# Nanobody substitutions against a ParB-like nuclease family protein

The target is a bacterial ParB-like nuclease family protein.

Target sequence: MRVLGASSEDEMVACFLRGELASRRFGPKLRSHLAVGEERLLARPDLADEGANRARRALLAATRGYGENRDLFENFPTGVTWIRALLSNEEASGVRYIDYSYWIELSGGSRRPTDAAKRIRAGLRAFEVPNEPFLEAADARSGFPPLILVGERRDELVCLEGNLRLTAYALAGFPADIECLVGTAPAMRRWAR

Starting nanobody, numbered sequentially along the chain: EVQLLESGGGLVQAGDSLRLSCAASGRSFHKYVMGWFRQAPGKEREFVAAIIGGEGYTYYADSVKGRFTISRDNAKNTVYLQMNSLKPEDTAIYYCAADSGSRDPSSGRRIKYIYWGQGTQVTVSS

Predicted starting complex, target first:
């Protein structure tokens, strides 16, 4: 991967929430926790603003269990080192989905986006969930937010946020280098299996 | 060590509502599928509803769409089935089920719904 610079957990939280605001499944829940005008916290985050950082962490806590050891963030480690990076198509094809039933089934057990793409093209569905969102995203031309990837090491990564986008990239044949936030920690092995 | 315990069944009149609960223990199921099945006397067990962990997708058998709602409380490791506008044909034993992410070692296929509760009776009189 090509390292673009240092990042932070607060940048990860801001990036996560911005991606979720656009989600059909999670966007409405996230908006229900926003005060009037608070959507500005997510569009152009000021990471030097400690109050805004706390507000974003509270939003992710309420919606996904961040910092509360529950839901998506159950057993998520502290002391994670974050970077911004570009992944090649070969590196991105090696990223695995989270170990959740939907993503395991979509990929036929491998958690690989290339296997999921094959199954989607074959008309196979995980748990009868329609595949149209993946196909629509794959037809859209670029502009995706960064993926959020985590692992014990940089060469064995699991997608924390952006599994739909990762799948769309695979369906499109990984057309370009992919912008990511990459988080590593020794304890990440327990979360990012 | 995994246990699923259903509760909330009973005898009700047609048109009534009932809420079933399924308390899971021994592991968290927030990553996995939980669902409800039912079996009327002399009939095959049939799917009723499922909720998929993480993403929160829900899906229903056609016979219960618009009347039944599945939901989950991850903090309590509990799944619910809200049954509205009950009909005599809803009379059955209702079973809670969960997957484990396990695969059959001989085929490699996912073993769906490996854990089952004991069932709770729902009887709807006309």
């Amino acid at each position: 991967m090509r390292v673009l610079g240092a990042s932070s957990e607060d940048e990860m939280v801001a990036c996560f929430l911005r991606g979720e605001l656009a989600s059909r499944r999670f966007g409405p829940k996230l908006r229900s926790h926003l005060a009037v005008g608070e959507e500005r916290l997510l569009a152009r985050p000021d990471l030097a603003d400690e109050g805004a950082n706390r507000a974003r962490r509270a939003l992710l806590a309420a919606t996904r269990g961040y910092g509360e050891n529950r839901d998506l963030f159950e057993n998520f480690p502290t002391g994670v080192t974050w970077i911004r990076a570009l992944l090649s198509n070969e590196e991105a094809s090696g990223v695995r989905y989270i170990d959740y039933s939907y993503w395991i089934e979509l990929s036929g057990g491998s958690r690989r986006p290339t296997d999921a793409a094959k199954r989607i093209r074959a008309g196979l569905r995980a748990f009868e969930v329609p595949n149209e969102p993946f196909l629509e995203a794959a037809d859209a031309r670029s502009g995706f937010p960064p993926l959020i990837l985590v692992g014990e090491r940089r060469d064995e990564l699991v997608c924390l946020e952006g599994n739909l986008r990762l799948t769309a990239y695979a369906l499109a044949g990984f057309p370009a280098d992919i912008e990511c936030l990459v988080g590593t920690a020794p304890a990440m092995r327990r979360w990012a299996r | 060590e995994v246990q699923l315990l259903e509760s909330g069944g009973g005898l009700v009149q047609a048109g009534d509502s009932l809420r079933l609960s399924c308390a899971a223990s021994g592991r968290s199921f927030h990553k996995y599928v939980m669902g409800w099945f039912r079996q009327a006397p002399g009939k095959e067990r049939e799917f009723v509803a499922a909720i998929i962990g993480g993403e929160g997708y829900t899906y229903y058998a056609d016979s219960v769409k618009g009347r039944f709602t599945i939901s989950r409380d991850n903090a309590k490791n509990t799944v619910y089935l809200q049954m509205n506008s009950l009909k005599p044909e809803d009379t059955a034993i209702y079973y809670c089920a969960a997957d484990s992410g396990s695969r059959d070692p001989s085929s490699g296929r996912r073993i769906k719904y490996i854990y089952w509760g004991q069932g709770t009776q729902v009887t709807v009189s006309s």

All structures and binding effects described here come from computational prediction, not from experiments.

## Round 1: tyrosine 59 to glutamine

Problem: Can glutamine replace this CDR2 aromatic?

Solution: Predicted binding is greatly reduced, and the variant cannot be placed reliably. Tyr59 has no consistent target contact at this stage, so contacts do not explain the loss.

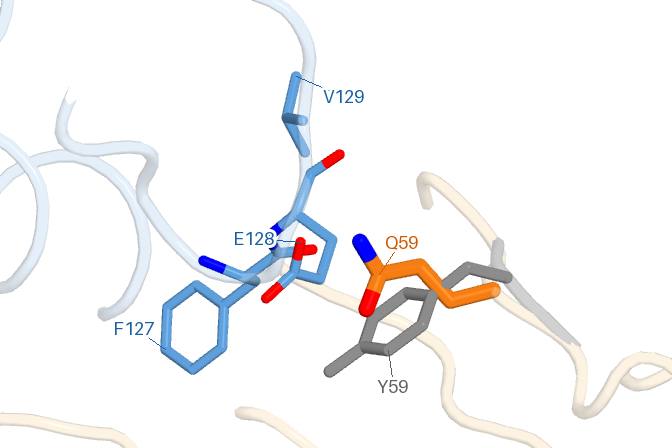
Tyrosine 59 to glutamine near target Phe127, Glu128 and Val129, with the old side chain gray, the new one orange and target residues blue. Throughout, dashed lines are the polar contacts of just the one model drawn; the text follows the consensus of the predictions, so the two can differ.

## Round 2: aspartate 99 to histidine

Problem: How does histidine fare at this CDR3 position?

Solution: Predicted binding is essentially unchanged, and aspartate stays. The binder's Asp99 hydrogen-bonds to target Ser101. In a shifted pose, His99 makes a backbone hydrogen bond there and touches target Glu105 and Phe127, perhaps an even trade.

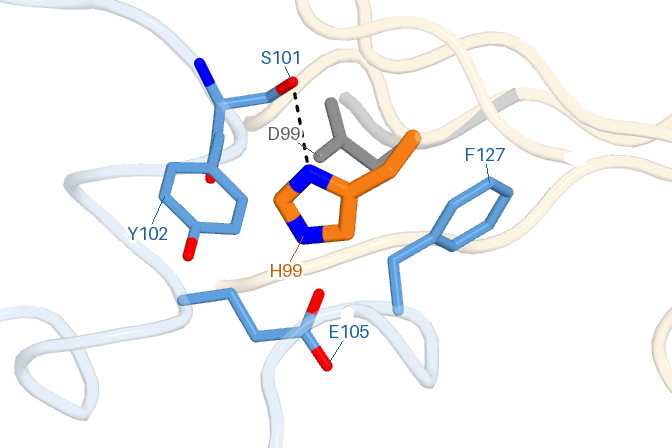
Aspartate 99 to histidine, with target Ser101, Tyr102, Glu105 and Phe127.

## Round 3: lysine 112 to asparagine

Problem: Does this CDR3 charge matter?

Solution: The modelled interface holds about level, so lysine remains. Lys112 only grazes target Glu105 and Phe127, and asparagine grazes just Phe127. Elsewhere, new packing may offset losses that include binder Lys31's salt bridge to target Asp99.

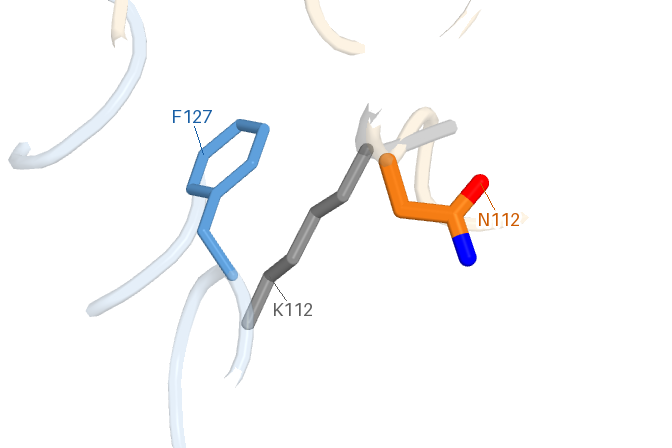
Lysine 112 to asparagine, with target Phe127.

## Round 4: aspartate 99 to valine

Problem: Would a hydrophobic side chain suit binder position 99?

Solution: Valine is predicted to impair binding and is dropped. It touches target Phe127 and makes a backbone hydrogen bond with target Ser101, but apparently cannot replace aspartate's polar side chain.

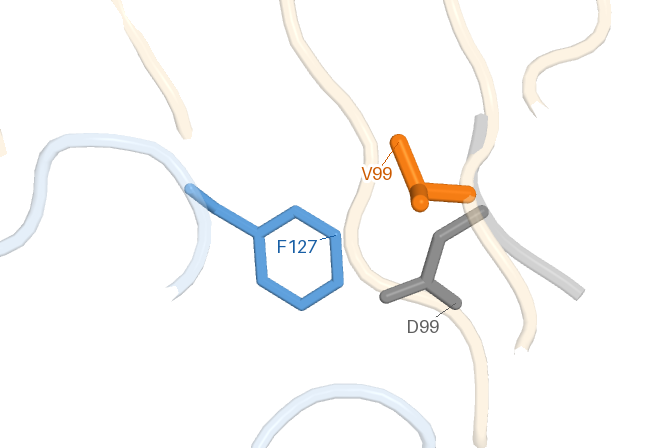
Aspartate 99 to valine, with target Phe127.

## Round 5: histidine 30 to arginine

Problem: What does arginine do here in CDR1?

Solution: The modelled interface improves, making this the best design so far. His30 rests against target Asp71 and hydrogen-bonds to Glu74. As the pose shifts, Arg30 forms a salt bridge with target Glu74 and hydrogen bonds to Tyr100 and the Asp71 backbone. A long, positive side chain plausibly complements this acidic loop.

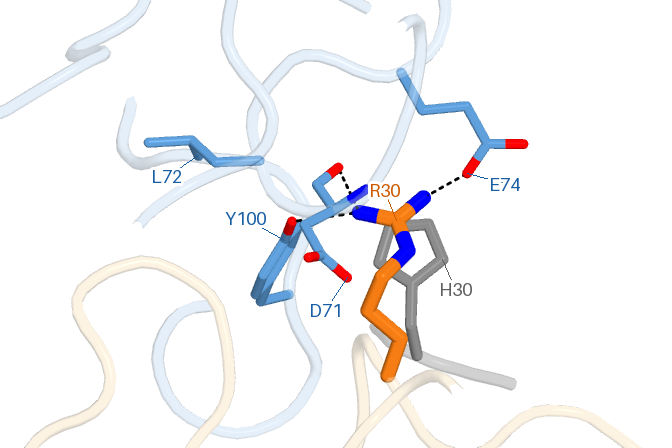
Histidine 30 to arginine, with target Asp71, Leu72, Glu74 and Tyr100.

## Round 6: tyrosine 32 to arginine

Problem: What about another arginine in CDR1?

Solution: Predicted binding is improved, and Arg32 joins Arg30. Tyrosine lies against target Ser101, which arginine merely brushes, so the benefit may be indirect. The pose shifts: binder Lys31 regains a backbone hydrogen bond with target Ser101, and binder Ile111 meets target Phe127, though Arg30 loses its bond to target Tyr100.

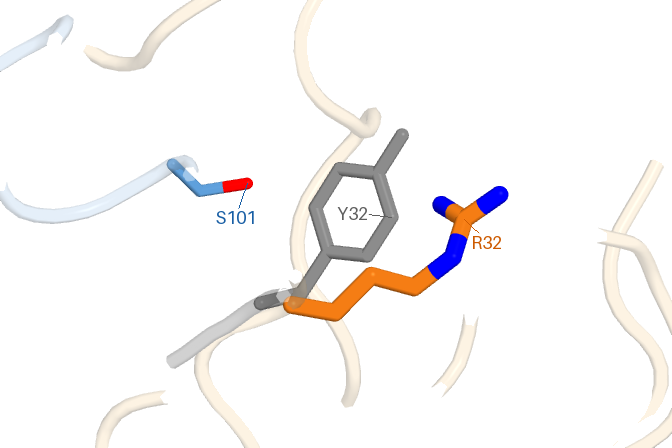
Tyrosine 32 to arginine, with target Ser101.

## Round 7: arginine 110 to leucine

Problem: Is leucine a match for this CDR3 site?

Solution: The variant is inferior by the score, so arginine stays. Arg110 hardly reaches target Arg125, whereas leucine nestles against target Ile104, Glu105 and Phe127. However, binder Ile111 loses Phe127, and binder Arg109 pairs with target Glu105 while approaching the like charge of target Arg119. These side effects may outweigh the new packing.

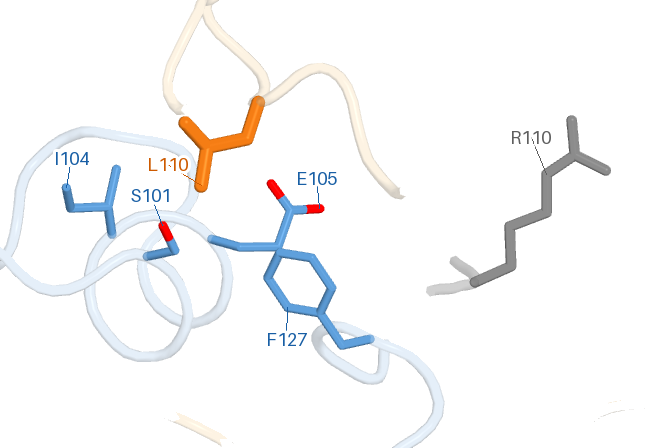
Arginine 110 to leucine, with target Ser101, Ile104, Glu105 and Phe127.

## Round 8: isoleucine 52 to proline

Problem: How does CDR2 respond to proline?

Solution: Proline is predicted to improve binding and is carried forward with Arg30 and Arg32. It keeps isoleucine's contact with target Tyr102. Binder Pro52 and Gly54 gain backbone hydrogen bonds with target Arg25, and binder Glu55 gains one with target Trp103. Proline restricts the backbone, which may hold the loop in a suitable shape.

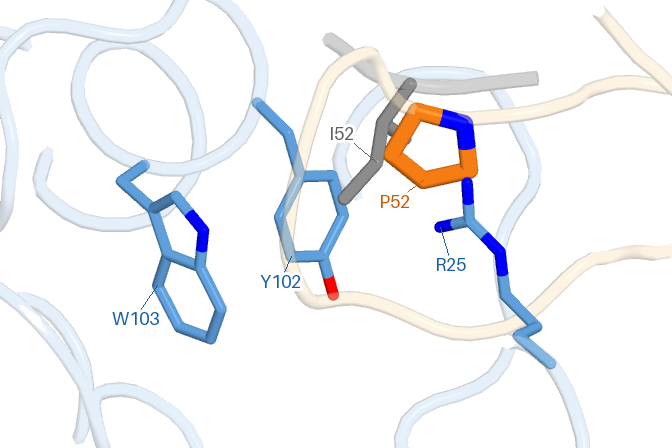
Isoleucine 52 to proline, with target Arg25, Tyr102 and Trp103.

## Round 9: alanine 50 to glutamate

Problem: What happens with an acid at the base of CDR2?

Solution: The modelled interface deteriorates sharply, leaving no trustworthy placement, and alanine stays. Ala50 just skims target Phe127. A larger, charged group may be hard to accommodate beside that ring.

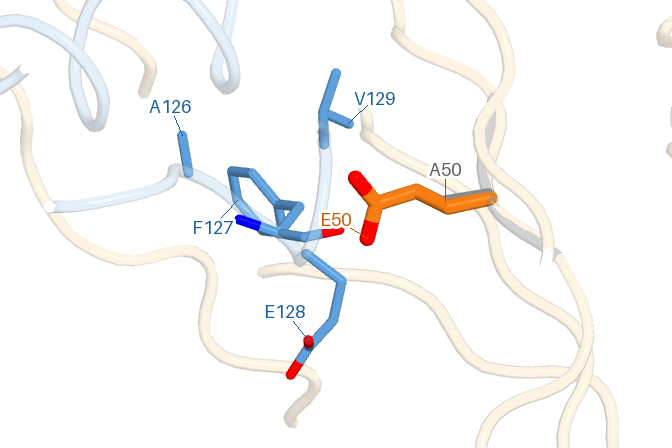
Alanine 50 to glutamate, with target Ala126, Phe127, Glu128 and Val129.

## Round 10: proline 52 to leucine

Problem: Can leucine stand in for proline?

Solution: Predicted binding is much reduced, so proline remains. Leucine still touches target Tyr102, but the pose shifts and the backbone hydrogen bonds from round 8 disappear. Isoleucine lacks them too, suggesting that loop shape matters more here than hydrophobic bulk.

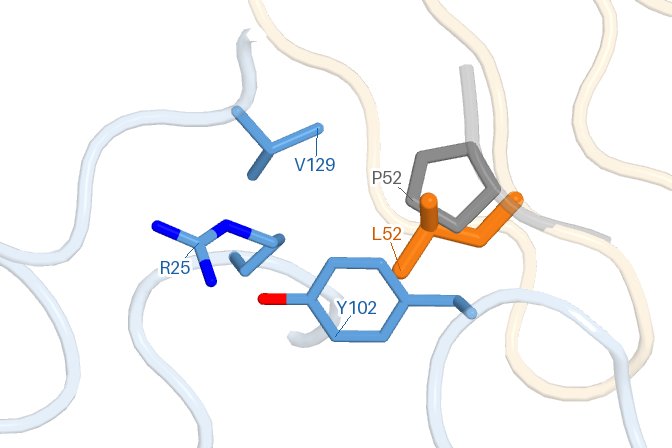
Proline 52 to leucine, with target Arg25, Tyr102 and Val129.

## Round 11: valine 33 to methionine

Problem: What does a longer side chain do at this CDR1 position?

Solution: Predicted binding is about the same, and valine is retained. Both residues sit against target Tyr102 and Phe127, so the extra length seems to add little.

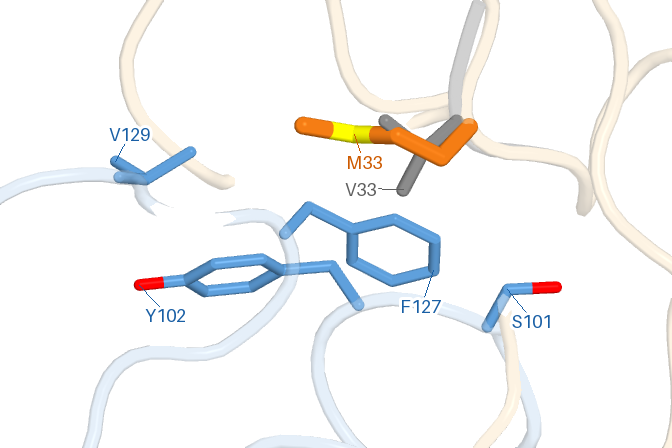
Valine 33 to methionine, with target Ser101, Tyr102, Phe127 and Val129.

## Round 12: aspartate 99 to serine

Problem: Can a smaller polar residue serve at binder position 99?

Solution: Serine is far inferior by the score and is discarded. Aspartate now both hydrogen-bonds to target Ser101 and touches Phe127. Serine, possibly too short, holds neither contact, and the pose shifts.

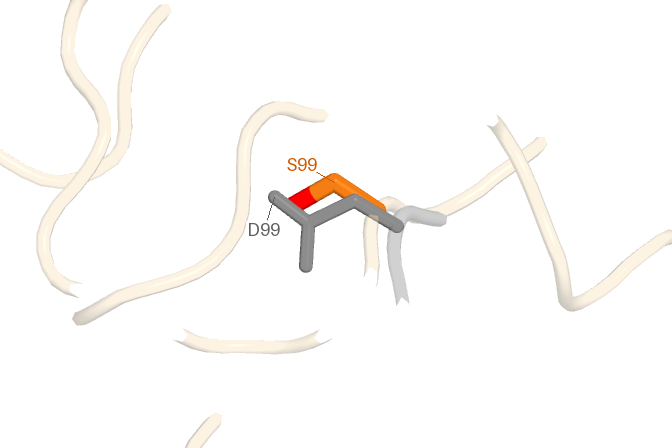
Aspartate 99 to serine, with no target residue close enough to draw.

## Round 13: aspartate 99 to histidine

Problem: How does histidine fare in the best design so far?

Solution: The modelled interface deteriorates greatly, and aspartate stays. His99 touches target Ser101 and Phe127 but lacks aspartate's hydrogen bond, and binder Ile111 loses target Glu105. In round 2, histidine bonds through the backbone and is neutral, so its effect seems to depend on the surrounding design.

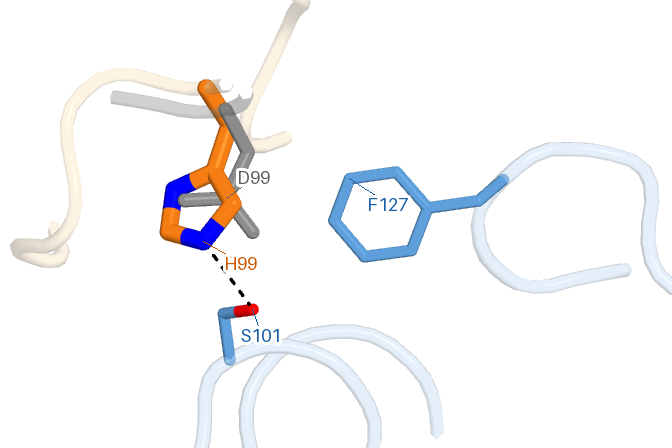
Aspartate 99 to histidine, with target Ser101 and Phe127.

## Round 14: glutamate 55 to methionine

Problem: What follows from removing this CDR2 charge?

Solution: Methionine is predicted to impair binding and is not kept. Glu55 hydrogen-bonds with target Trp103, Gly162 and Asn163, despite lying near the target's negative Glu161. Methionine only leans on target Tyr102 and Trp103, and binder Pro52 and Gly54 lose their bonds to target Arg25. The polar network appears worth the nearby repulsion.

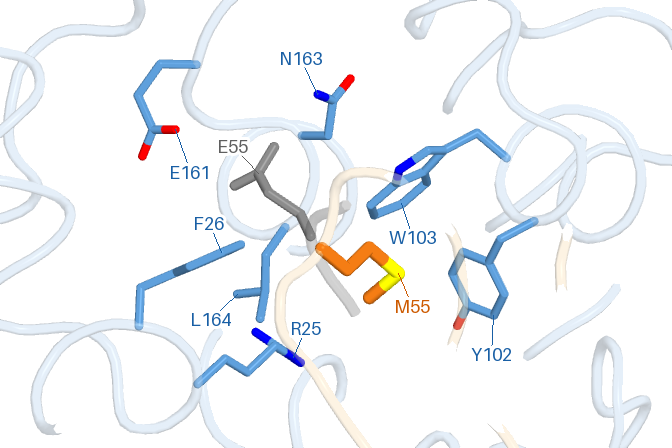
Glutamate 55 to methionine, with target Arg25, Tyr102, Trp103, Glu161 and Asn163.

## Round 15: tyrosine 57 to histidine

Problem: How does a smaller ring behave here in CDR2?

Solution: Predicted binding is strongly reduced, so tyrosine stays. Tyr57 covers target Pro133, Phe134 and Leu164, while histidine makes no lasting contact and the pose shifts. It is probably too small and polar for this hydrophobic patch.

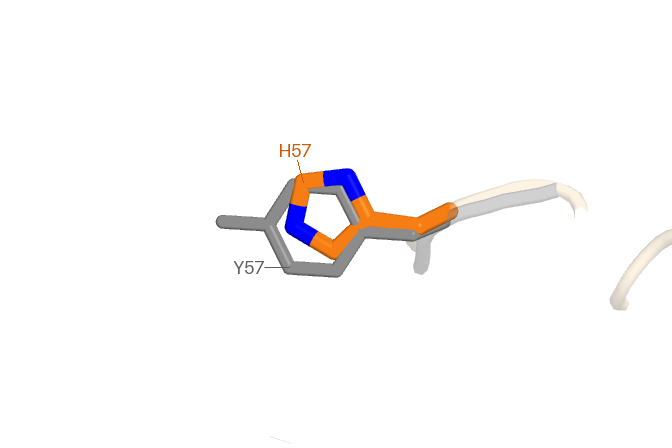
Tyrosine 57 to histidine, with no target residue close enough to draw.

## Round 16: tyrosine 57 to tryptophan

Problem: And a larger ring?

Solution: Predicted binding is effectively unchanged, and tyrosine is kept. Tryptophan covers the same patch, reaches target Val129 and hydrogen-bonds to the target Pro130 backbone. Either large aromatic seems sufficient.

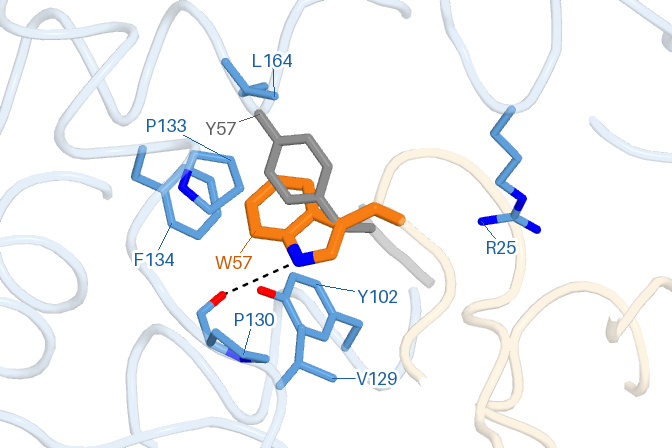
Tyrosine 57 to tryptophan, with target Val129, Pro130, Pro133, Phe134 and Leu164.

## The final design

The overall best combines histidine 30 to arginine, tyrosine 32 to arginine and isoleucine 52 to proline. Its predicted binding is far better than the starting nanobody's, and its interface is modelled with confidence.

Final sequence: EVQLLESGGGLVQAGDSLRLSCAASGRSFRKRVMGWFRQAPGKEREFVAAIPGGEGYTYYADSVKGRFTISRDNAKNTVYLQMNSLKPEDTAIYYCAADSGSRDPSSGRRIKYIYWGQGTQVTVSS

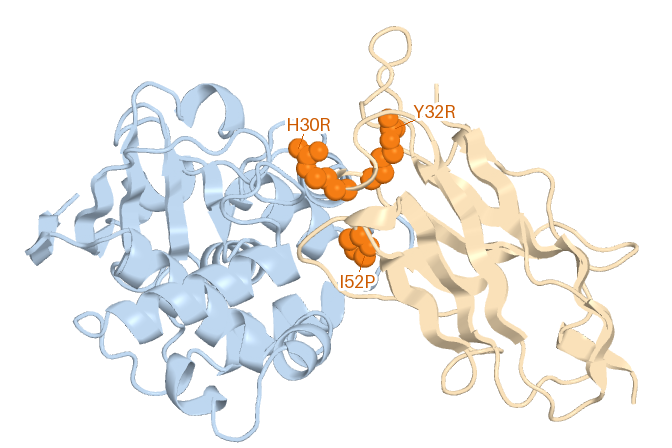
The final complex, with the target pale blue, the binder pale orange and the substituted side chains as orange spheres.

## What this target wants

In CDR1, the predictions favor Arg30 against target Asp71 and Glu74, Arg32 for an apparently indirect benefit, and valine or methionine at 33 against target Tyr102 and Phe127. Binder Lys31, never varied, pairs with target Asp99.

In CDR2, they favor Pro52 for backbone bonding with target Arg25, Glu55 for hydrogen bonds around target Asn163, and a large aromatic at 57. Binder Tyr59, which ends up against target Glu128 to Pro130, is worth preserving.

In CDR3, they favor the binder's Asp99 facing target Ser101, and Arg110, which finally pairs with target Glu105. Binder Ile111 and Tyr113, both untested, contact target Phe127.

They argue against glutamate at binder position 50, leucine at 52 or 110, methionine at 55, histidine at 57, glutamine at 59, and replacing aspartate at 99.